The target is a bacterial PqqD family protein.

Target sequence: MAKENIYRKKDEIVARKIADETILVPIRGKLADMQRIFSLNPVADFIWTQLEKETPVEKILSLMIDEFDVEEKKAEEDLLELIDDFLTENLIEKVA

Starting antibody Fv, numbered sequentially along each chain: VH: EVQLQQSGAELVRPGASVKLSCTASGFIFTTGSMHWVKQRPEQGLEWIGRIRPKDGDTRYAPKFQDKATITADTSSNTAYLQLSSLTSEDTAVYYCTRYALFMPGVFSYWGQGTTLTVSS VL: DIQMTQTTSSLSASLGDRVTISCRASQDINKRLNWYQQKPDGTVKLLIYYASYLQSGVPSRFSGSGSGTDYSLTISNLEQEDIATYFCQQDYSVLYTFGGGTKVEIK

Structure prediction before any mutation:
Amino acid sequence: MAKENIYRKKDEIVARKIADETILVPIRGKLADMQRIFSLNPVADFIWTQLEKETPVEKILSLMIDEFDVEEKKAEEDLLELIDDFLTENLIEKVA
Amino acid sequence: EVQLQQSGAELVRPGASVKLSCTASGFIFTTGSMHWVKQRPEQGLEWIGRIRPKDGDTRYAPKFQDKATITADTSSNTAYLQLSSLTSEDTAVYYCTRYALFMPGVFSYWGQGTTLTVSS
Amino acid sequence: DIQMTQTTSSLSASLGDRVTISCRASQDINKRLNWYQQKPDGTVKLLIYYASYLQSGVPSRFSGSGSGTDYSLTISNLEQEDIATYFCQQDYSVLYTFGGGTKVEIK
């Protein structure tokens, strides 16, 4: 995965805050897909939020390090794994 | 529901090798990573390493770099831990566990553990 | 490696007691600290993540606190089902490490 890659949220994914968690719900037409609900922990929620703006992966990484103050290797591993997971679940798509 | 089902207890001789398995269900196996953790009797937990099933990428704790080999078979949703050159220090319970920053409504699950006994 | 130390290996308390379990990291881990419960049958589950966030399905009598190098898990009202060994673990680094565990028993 190249660090200059840009990803964006798919239009059919709706995010809802419930208590202190963010829940992603895929929508087909007017109906939520209740079998594919995704709960985001705080790190995943932060990354999901950064995908709102066409932000390169390398910039998201630097924002994670500032926000969470975690070992750089850990932040990188989490970010790349999460982007791959979002792609596998068809929640995001590559822009560039 | 997420399940991690581990293989049964093993009794092996020093110097042999063993391969433990962990079969996953209830999530897309190629998301997140699969981890192995060792627990010797009355002792703490030791992280061995992990594999990303999507691309086969592995990471090991330095202590286990020459002891453990972690693999995954995406066709059977199974992760494996192979331990080589067994000694009495390898007698322990071995857990598999899943790591993901998200998953369908679930964050962390552990298998039931596999007891390995290395004895003459 | 980041060493995690639980100096109390076991403790005894009465039902209804407030129990506090301590965990110290060998360096600042900036609240990247998780707590696990291992029941006597070997079953392991996550209780607390990021030092103080309660995992879904975990009773509210469990809470976590701490920062820097010093962390604690508190059970506000000890119940019979809380007989277990409690482990801290850091995920500040990709080389995860656990504390030695604190066994909680009923007097």

All structures and effects described here are computed, and none rests on a binding measurement.

Round 1 makes the light-chain mutation V94W, which is predicted to impair binding severely. In CDR-L3, V94 rests against target K73, K74 and E77. Tryptophan keeps the backbone hydrogen bond to target E71 and the contact with K73, but loses K74 and E77. The large ring probably cannot settle where the compact valine fits.

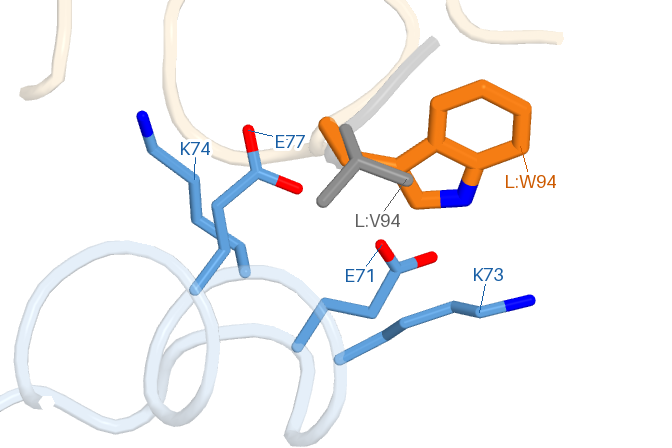
Light-chain V94W beside target E71, K73, K74 and E77, with the old side chain in gray, the new one in orange and target residues in blue. In every panel, a dashed line is a polar contact in that particular model; some don't hold up in repeat predictions, and the text doesn't count them.

In round 2, heavy-chain I28E leaves predicted affinity about the same. This CDR-H1 isoleucine touches target T88 and E89, while glutamate reaches only T88. Nearby, heavy-chain K54 trades a hydrogen bond to target T88 for a salt bridge with D84. Position 28 seems to contribute little, and the starting design is kept.

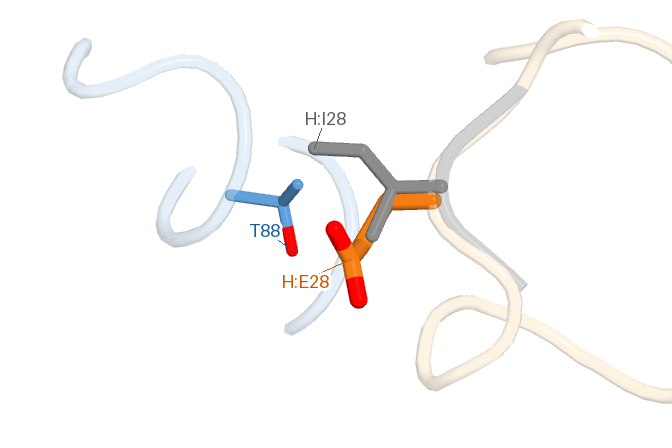
Heavy-chain I28E near target T88, with the old binder overlaid on the new pose.

Round 3 pairs heavy-chain I28Q with heavy-chain R50G and comes out behind in the prediction. Glutamine only grazes target T88, and glycine gives up the salt bridge from R50, in CDR-H2, to target E77. Given the tolerance just seen at position 28, the missing arginine is the likelier cause, though the pair does not separate them.

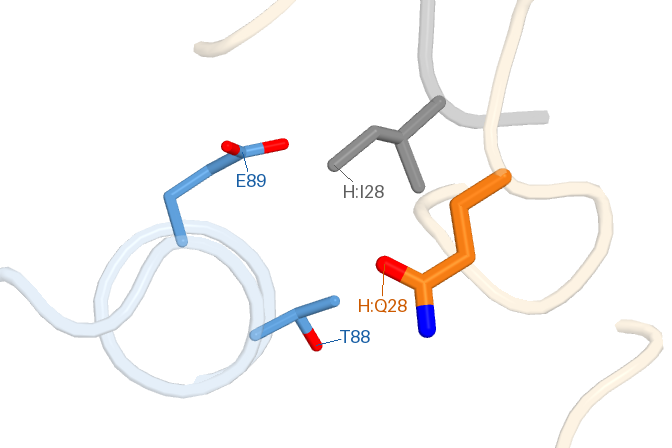
Heavy-chain I28Q with target T88 and E89.

With heavy-chain L101F, round 4 is predicted to bind more weakly. The CDR-H3 leucine lies against target D78 and L82, whereas phenylalanine sits over D85, T88 and E89. Heavy-chain Y99 also loses its hydrogen bonds to target K74 and D78. The rigid ring may be hard to accommodate without disturbing the loop.

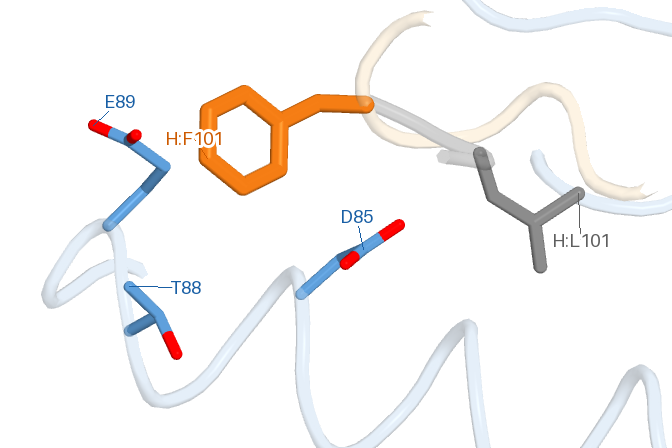
Heavy-chain L101F with target D85, T88 and E89, the old binder overlaid on the new pose.

Round 5 tests heavy-chain R50Q alone, and predicted affinity is lower. Glutamine is polar, but it is shorter than arginine and uncharged, and no lasting contact replaces the salt bridge to target E77. Together with round 3, this suggests that a positive charge here is valuable opposite the target's acidic helix.

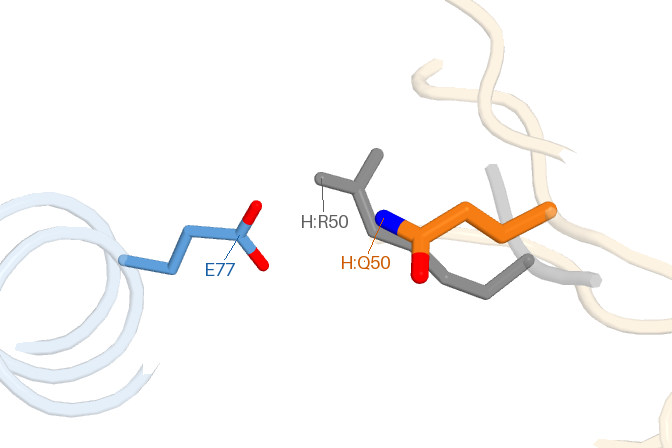
Heavy-chain R50Q and target E77.

Heavy-chain L101W, in round 6, is expected to reduce affinity sharply. Tryptophan keeps the leucine's contacts with target D78 and L82 and adds V43. Its neighbours suffer, however: heavy-chain F102 loses target L82, and heavy-chain Y99 loses its hydrogen bond to target D78. As with phenylalanine, an aromatic ring here appears to unsettle the rest of CDR-H3.

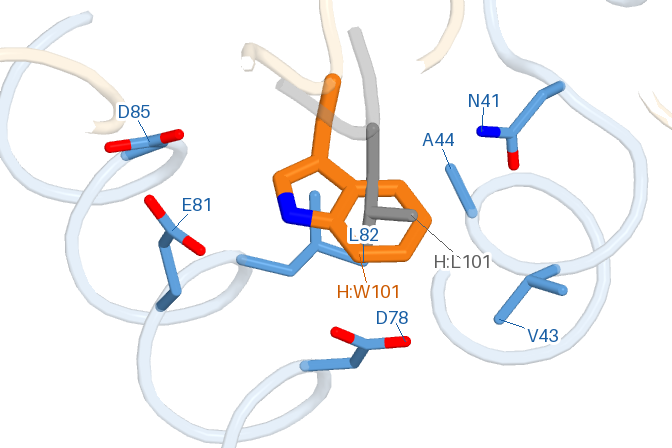
Heavy-chain L101W among target N41, V43, A44, D78, E81, L82 and D85.

Round 7 combines heavy-chain T31I and R52S, and the design comes out far behind in the prediction. Beforehand, T31 in CDR-H1 touches target D85 and T88, and R52 in CDR-H2 forms a salt bridge with target D84. The mutant cannot be placed reliably on the target, so its contacts are unknown. Losing a positive charge or adding a branched hydrophobic group beside acidic residues could each be responsible.

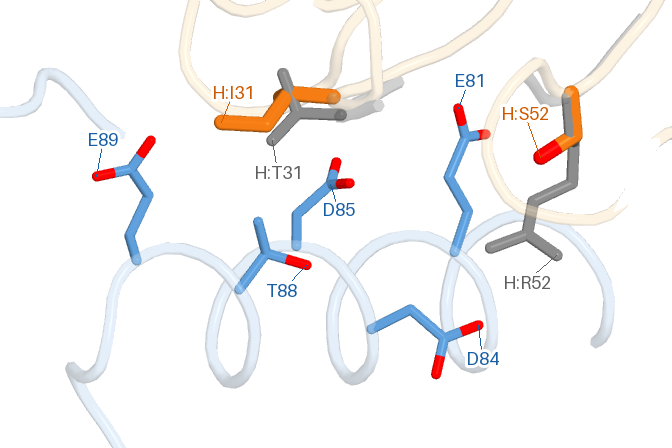
Heavy-chain T31I and R52S with target E81, D84, D85, T88 and E89.

In round 8, light-chain Y96K is predicted to impair binding. The CDR-L3 tyrosine lies against target K74 and hydrogen-bonds to it, while lysine puts a second positive charge next to it. Light-chain D91 gains a salt bridge with target K74 and heavy-chain M103 a backbone hydrogen bond with target S39, but these apparently do not offset the repulsion and lost contact.

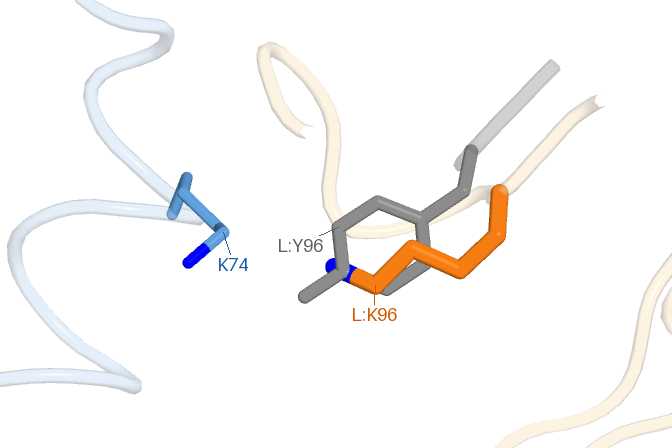
Light-chain Y96K next to target K74.

Round 9 introduces heavy-chain Y99R, which is predicted to improve binding. In CDR-H3, tyrosine hydrogen-bonds to target K74 and D78 and leans on E81. Arginine gives up those hydrogen bonds, stays against E81 and forms salt bridges with both E81 and D85. These acids lie one helical turn apart, so a long, positive side chain is well suited to reach both. The salt bridge to target D84 also passes from heavy-chain R52 to K54. Y99R is carried forward in the best design so far.

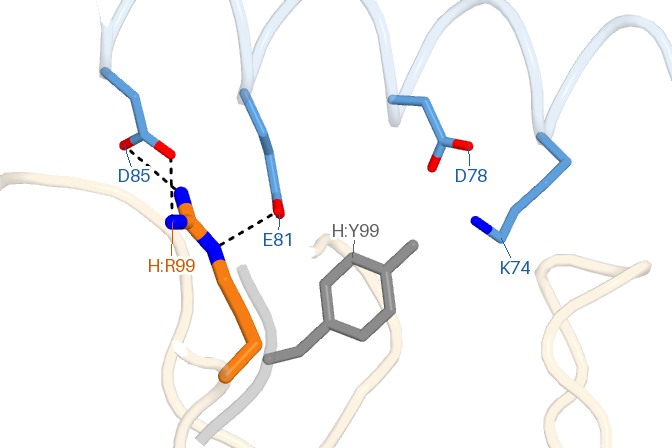
Heavy-chain Y99R with target K74, D78, E81 and D85.

For round 10, heavy-chain I28M and F102L together make no clear difference to predicted affinity. Methionine only brushes target T88. F102, in CDR-H3, occupies a largely hydrophobic patch formed by target F38, L40, L82, F86 and L91. Leucine loses L40 and L91 but holds the rest, along with the backbone hydrogen bond to target D85. A smaller nonpolar side chain seems adequate, at least in this pairing. Neither mutation is kept.

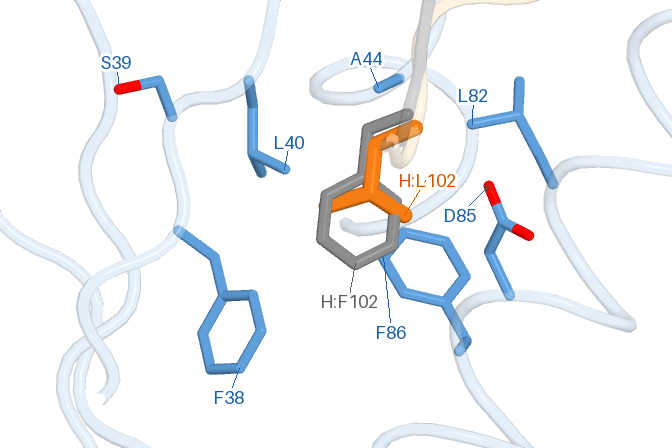
Heavy-chain F102L among target F38, S39, L40, A44, L82, D85 and F86.

Round 11, with heavy-chain S33L and F102Y, is predicted to bind much more weakly than the best design so far. In CDR-H1, serine's hydrogen bond to target E81 gives way to leucine pressing against E77 and E81. Tyrosine keeps most of the phenylalanine's contacts but loses target L91. Either mutation could be costly, since one sets a nonpolar group against acids and the other brings a hydroxyl to a hydrophobic patch.

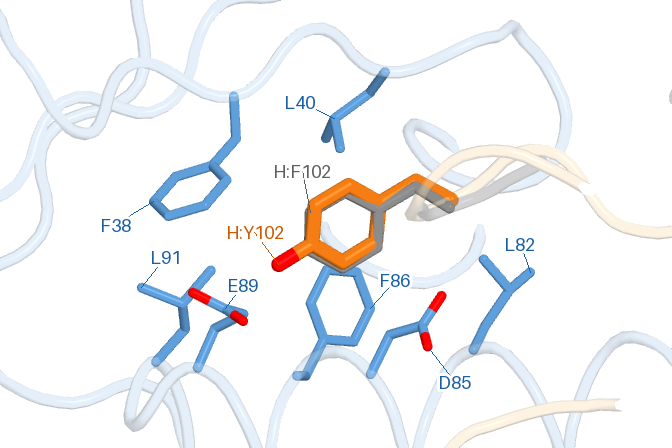
Heavy-chain F102Y with target F38, L40, L82, D85, F86, E89 and L91.

Heavy-chain P53L and light-chain V94T make up round 12, and predicted affinity is higher. Neither proline nor leucine at this CDR-H2 position holds a contact with the target. Threonine, about the size of valine but polar, touches target K74 and no longer K73 or E77. Heavy-chain R59 is relieved of an unfavorable approach to target K73, while heavy-chain S33 loses its hydrogen bond to target E81. The contacts do not clearly explain the gain or assign it to either mutation. Both join Y99R in the best design so far.

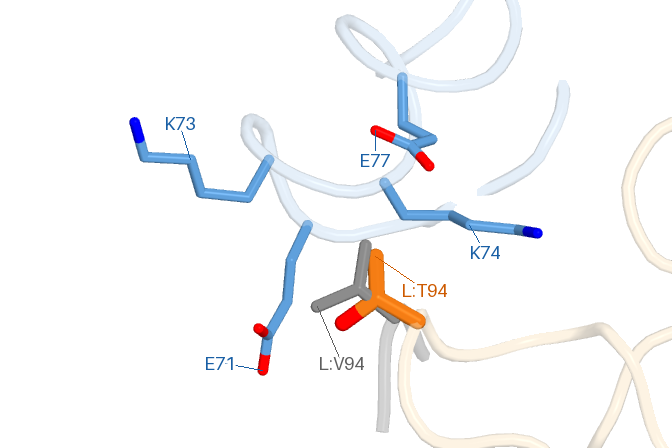
Light-chain V94T beside target E71, K73, K74 and E77.

In round 13, heavy-chain P104I is expected to reduce affinity greatly. The CDR-H3 proline nestles against target D78, E81 and L82. Isoleucine keeps D78 and L82 and adds a backbone hydrogen bond to target N41, but loses E81, against which heavy-chain R99 also fits less closely. Proline restricts the backbone and may hold the loop in a shape that suits this helix.

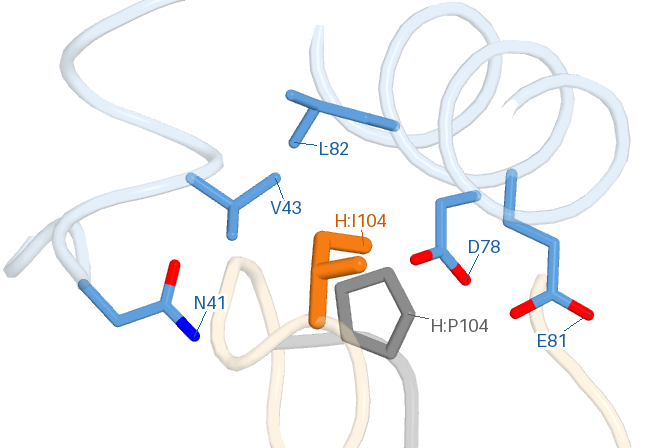
Heavy-chain P104I with target N41, V43, D78, E81 and L82.

Round 14 brings heavy-chain R50E together with light-chain T94I and is predicted to bind more weakly. Glutamate removes the salt bridge to target E77 and places a negative charge near target E81, and heavy-chain R59 loses its own bridge to E77. Isoleucine touches target K74 just as threonine does. The charge reversal is the more plausible cause, in line with the other substitutions at position 50, but T94I may contribute.

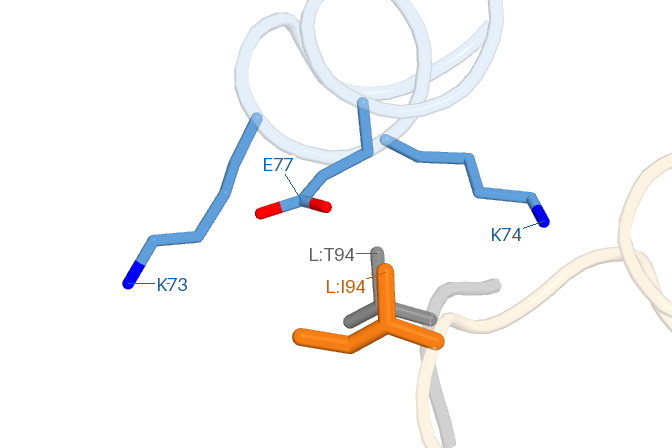
Light-chain T94I near target K73, K74 and E77.

Predicted affinity is essentially unchanged by heavy-chain T31S in round 15. Serine touches target T88 as threonine does, so the extra methyl group appears to add little. The best design so far keeps its threonine.

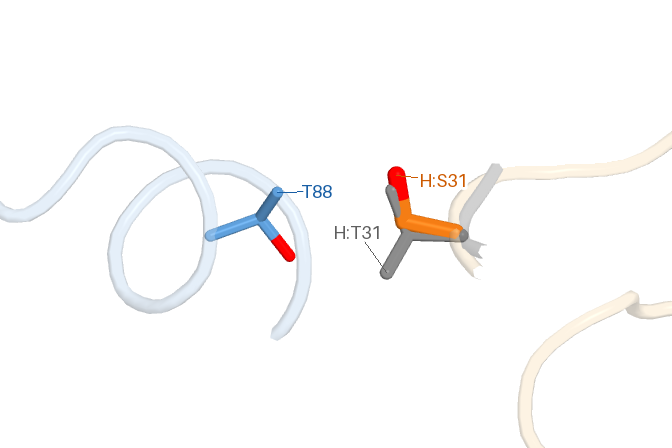
Heavy-chain T31S and target T88.

Round 16 tries heavy-chain A100L, which comes out behind in the prediction. Neither side chain makes a lasting contact with the target from this CDR-H3 position, yet contacts disappear elsewhere: heavy-chain F102 with target E89, light-chain Y49 with target N41, and light-chain Y92 with target V70. The added bulk may act indirectly, by shifting the loop or the fit between the two chains.

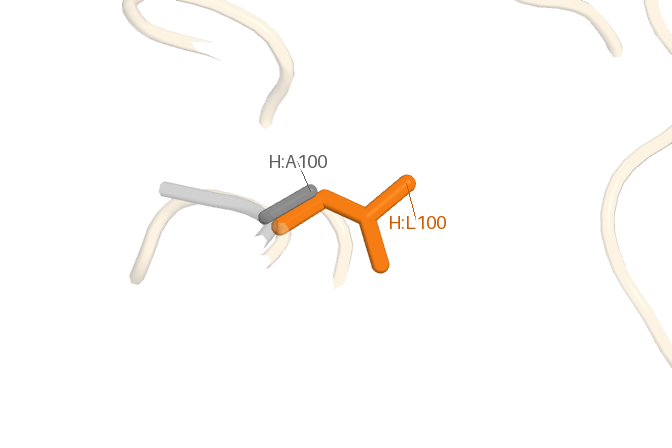
Heavy-chain A100L, with no target residue close enough to be drawn.

Heavy-chain P104M is predicted to impair binding in round 17. Methionine touches the same target residues as proline, D78, E81 and L82, so its own contacts do not explain the decline. Heavy-chain F102 loses target E89, and light-chain Y92 loses target V70. As with isoleucine, the result is consistent with proline's value lying in the shape it gives the loop.

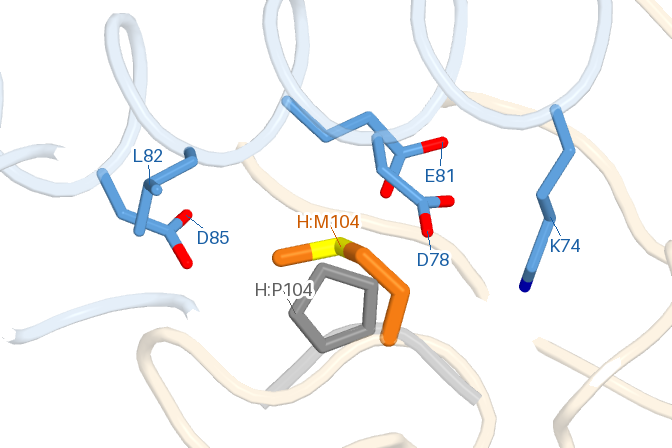
Heavy-chain P104M with target K74, D78, E81, L82 and D85.

Round 18 combines heavy-chain K54G with light-chain Y50F and is expected to reduce affinity. Glycine removes the CDR-H2 salt bridge to target D84. In CDR-L2, phenylalanine rests on target P42 as tyrosine does, and light-chain Y96 gains a hydrogen bond to target K74. The lost salt bridge is the more evident explanation, although neither mutation is tested alone.

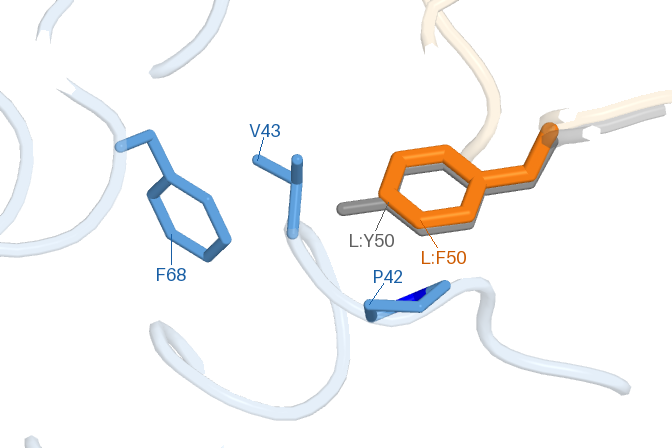
Light-chain Y50F near target P42, V43 and F68.

The best design overall is the one from round 12, carrying heavy-chain P53L and Y99R and light-chain V94T. It is predicted to bind much more tightly than the starting design, and its interface is modelled with confidence.

Final sequence: VH: EVQLQQSGAELVRPGASVKLSCTASGFIFTTGSMHWVKQRPEQGLEWIGRIRLKDGDTRYAPKFQDKATITADTSSNTAYLQLSSLTSEDTAVYYCTRRALFMPGVFSYWGQGTTLTVSS VL: DIQMTQTTSSLSASLGDRVTISCRASQDINKRLNWYQQKPDGTVKLLIYYASYLQSGVPSRFSGSGSGTDYSLTISNLEQEDIATYFCQQDYSTLYTFGGGTKVEIK

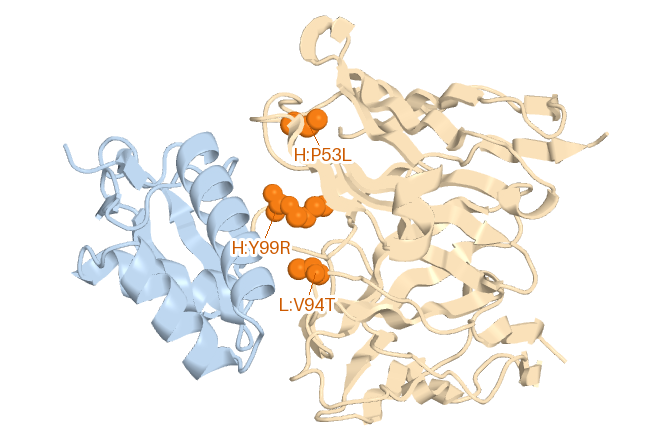
The final complex, with the target in pale blue, the binder in pale orange and side chains that differ from the start as orange spheres.

Against this target, the predictions favor positive charges along the acidic helix. Heavy-chain R50 and R59 pair with target E77, heavy-chain R99 with target E81 and D85, and heavy-chain K54 with target D84. The evidence is clearest at positions 50 and 99, where single mutations are tested. Every design that removes heavy-chain R50, R52 or K54 is predicted to bind more weakly.

The hydrophobic patch around target F38, L82 and F86 calls for a nonpolar side chain at heavy-chain 102, either phenylalanine or apparently leucine. In the surrounding loop, the predictions favor keeping heavy-chain A100, L101 and P104, and avoiding extra bulk, aromatic rings at 101 and replacement of the proline. Heavy-chain 28 is tolerant, and heavy-chain 31 accepts serine or threonine.

On the light chain, Y49, Y50 and Y53 cover target E21, N41 and P42, and Y92 covers target D69 and V70, though these contacts are largely untested. Near target K74, the predictions favor a compact residue such as threonine or valine at light-chain 94 and tyrosine at light-chain 96. Tryptophan at 94 and lysine at 96 are best avoided: added positive charge is favored opposite the target's acids, but not beside this lysine.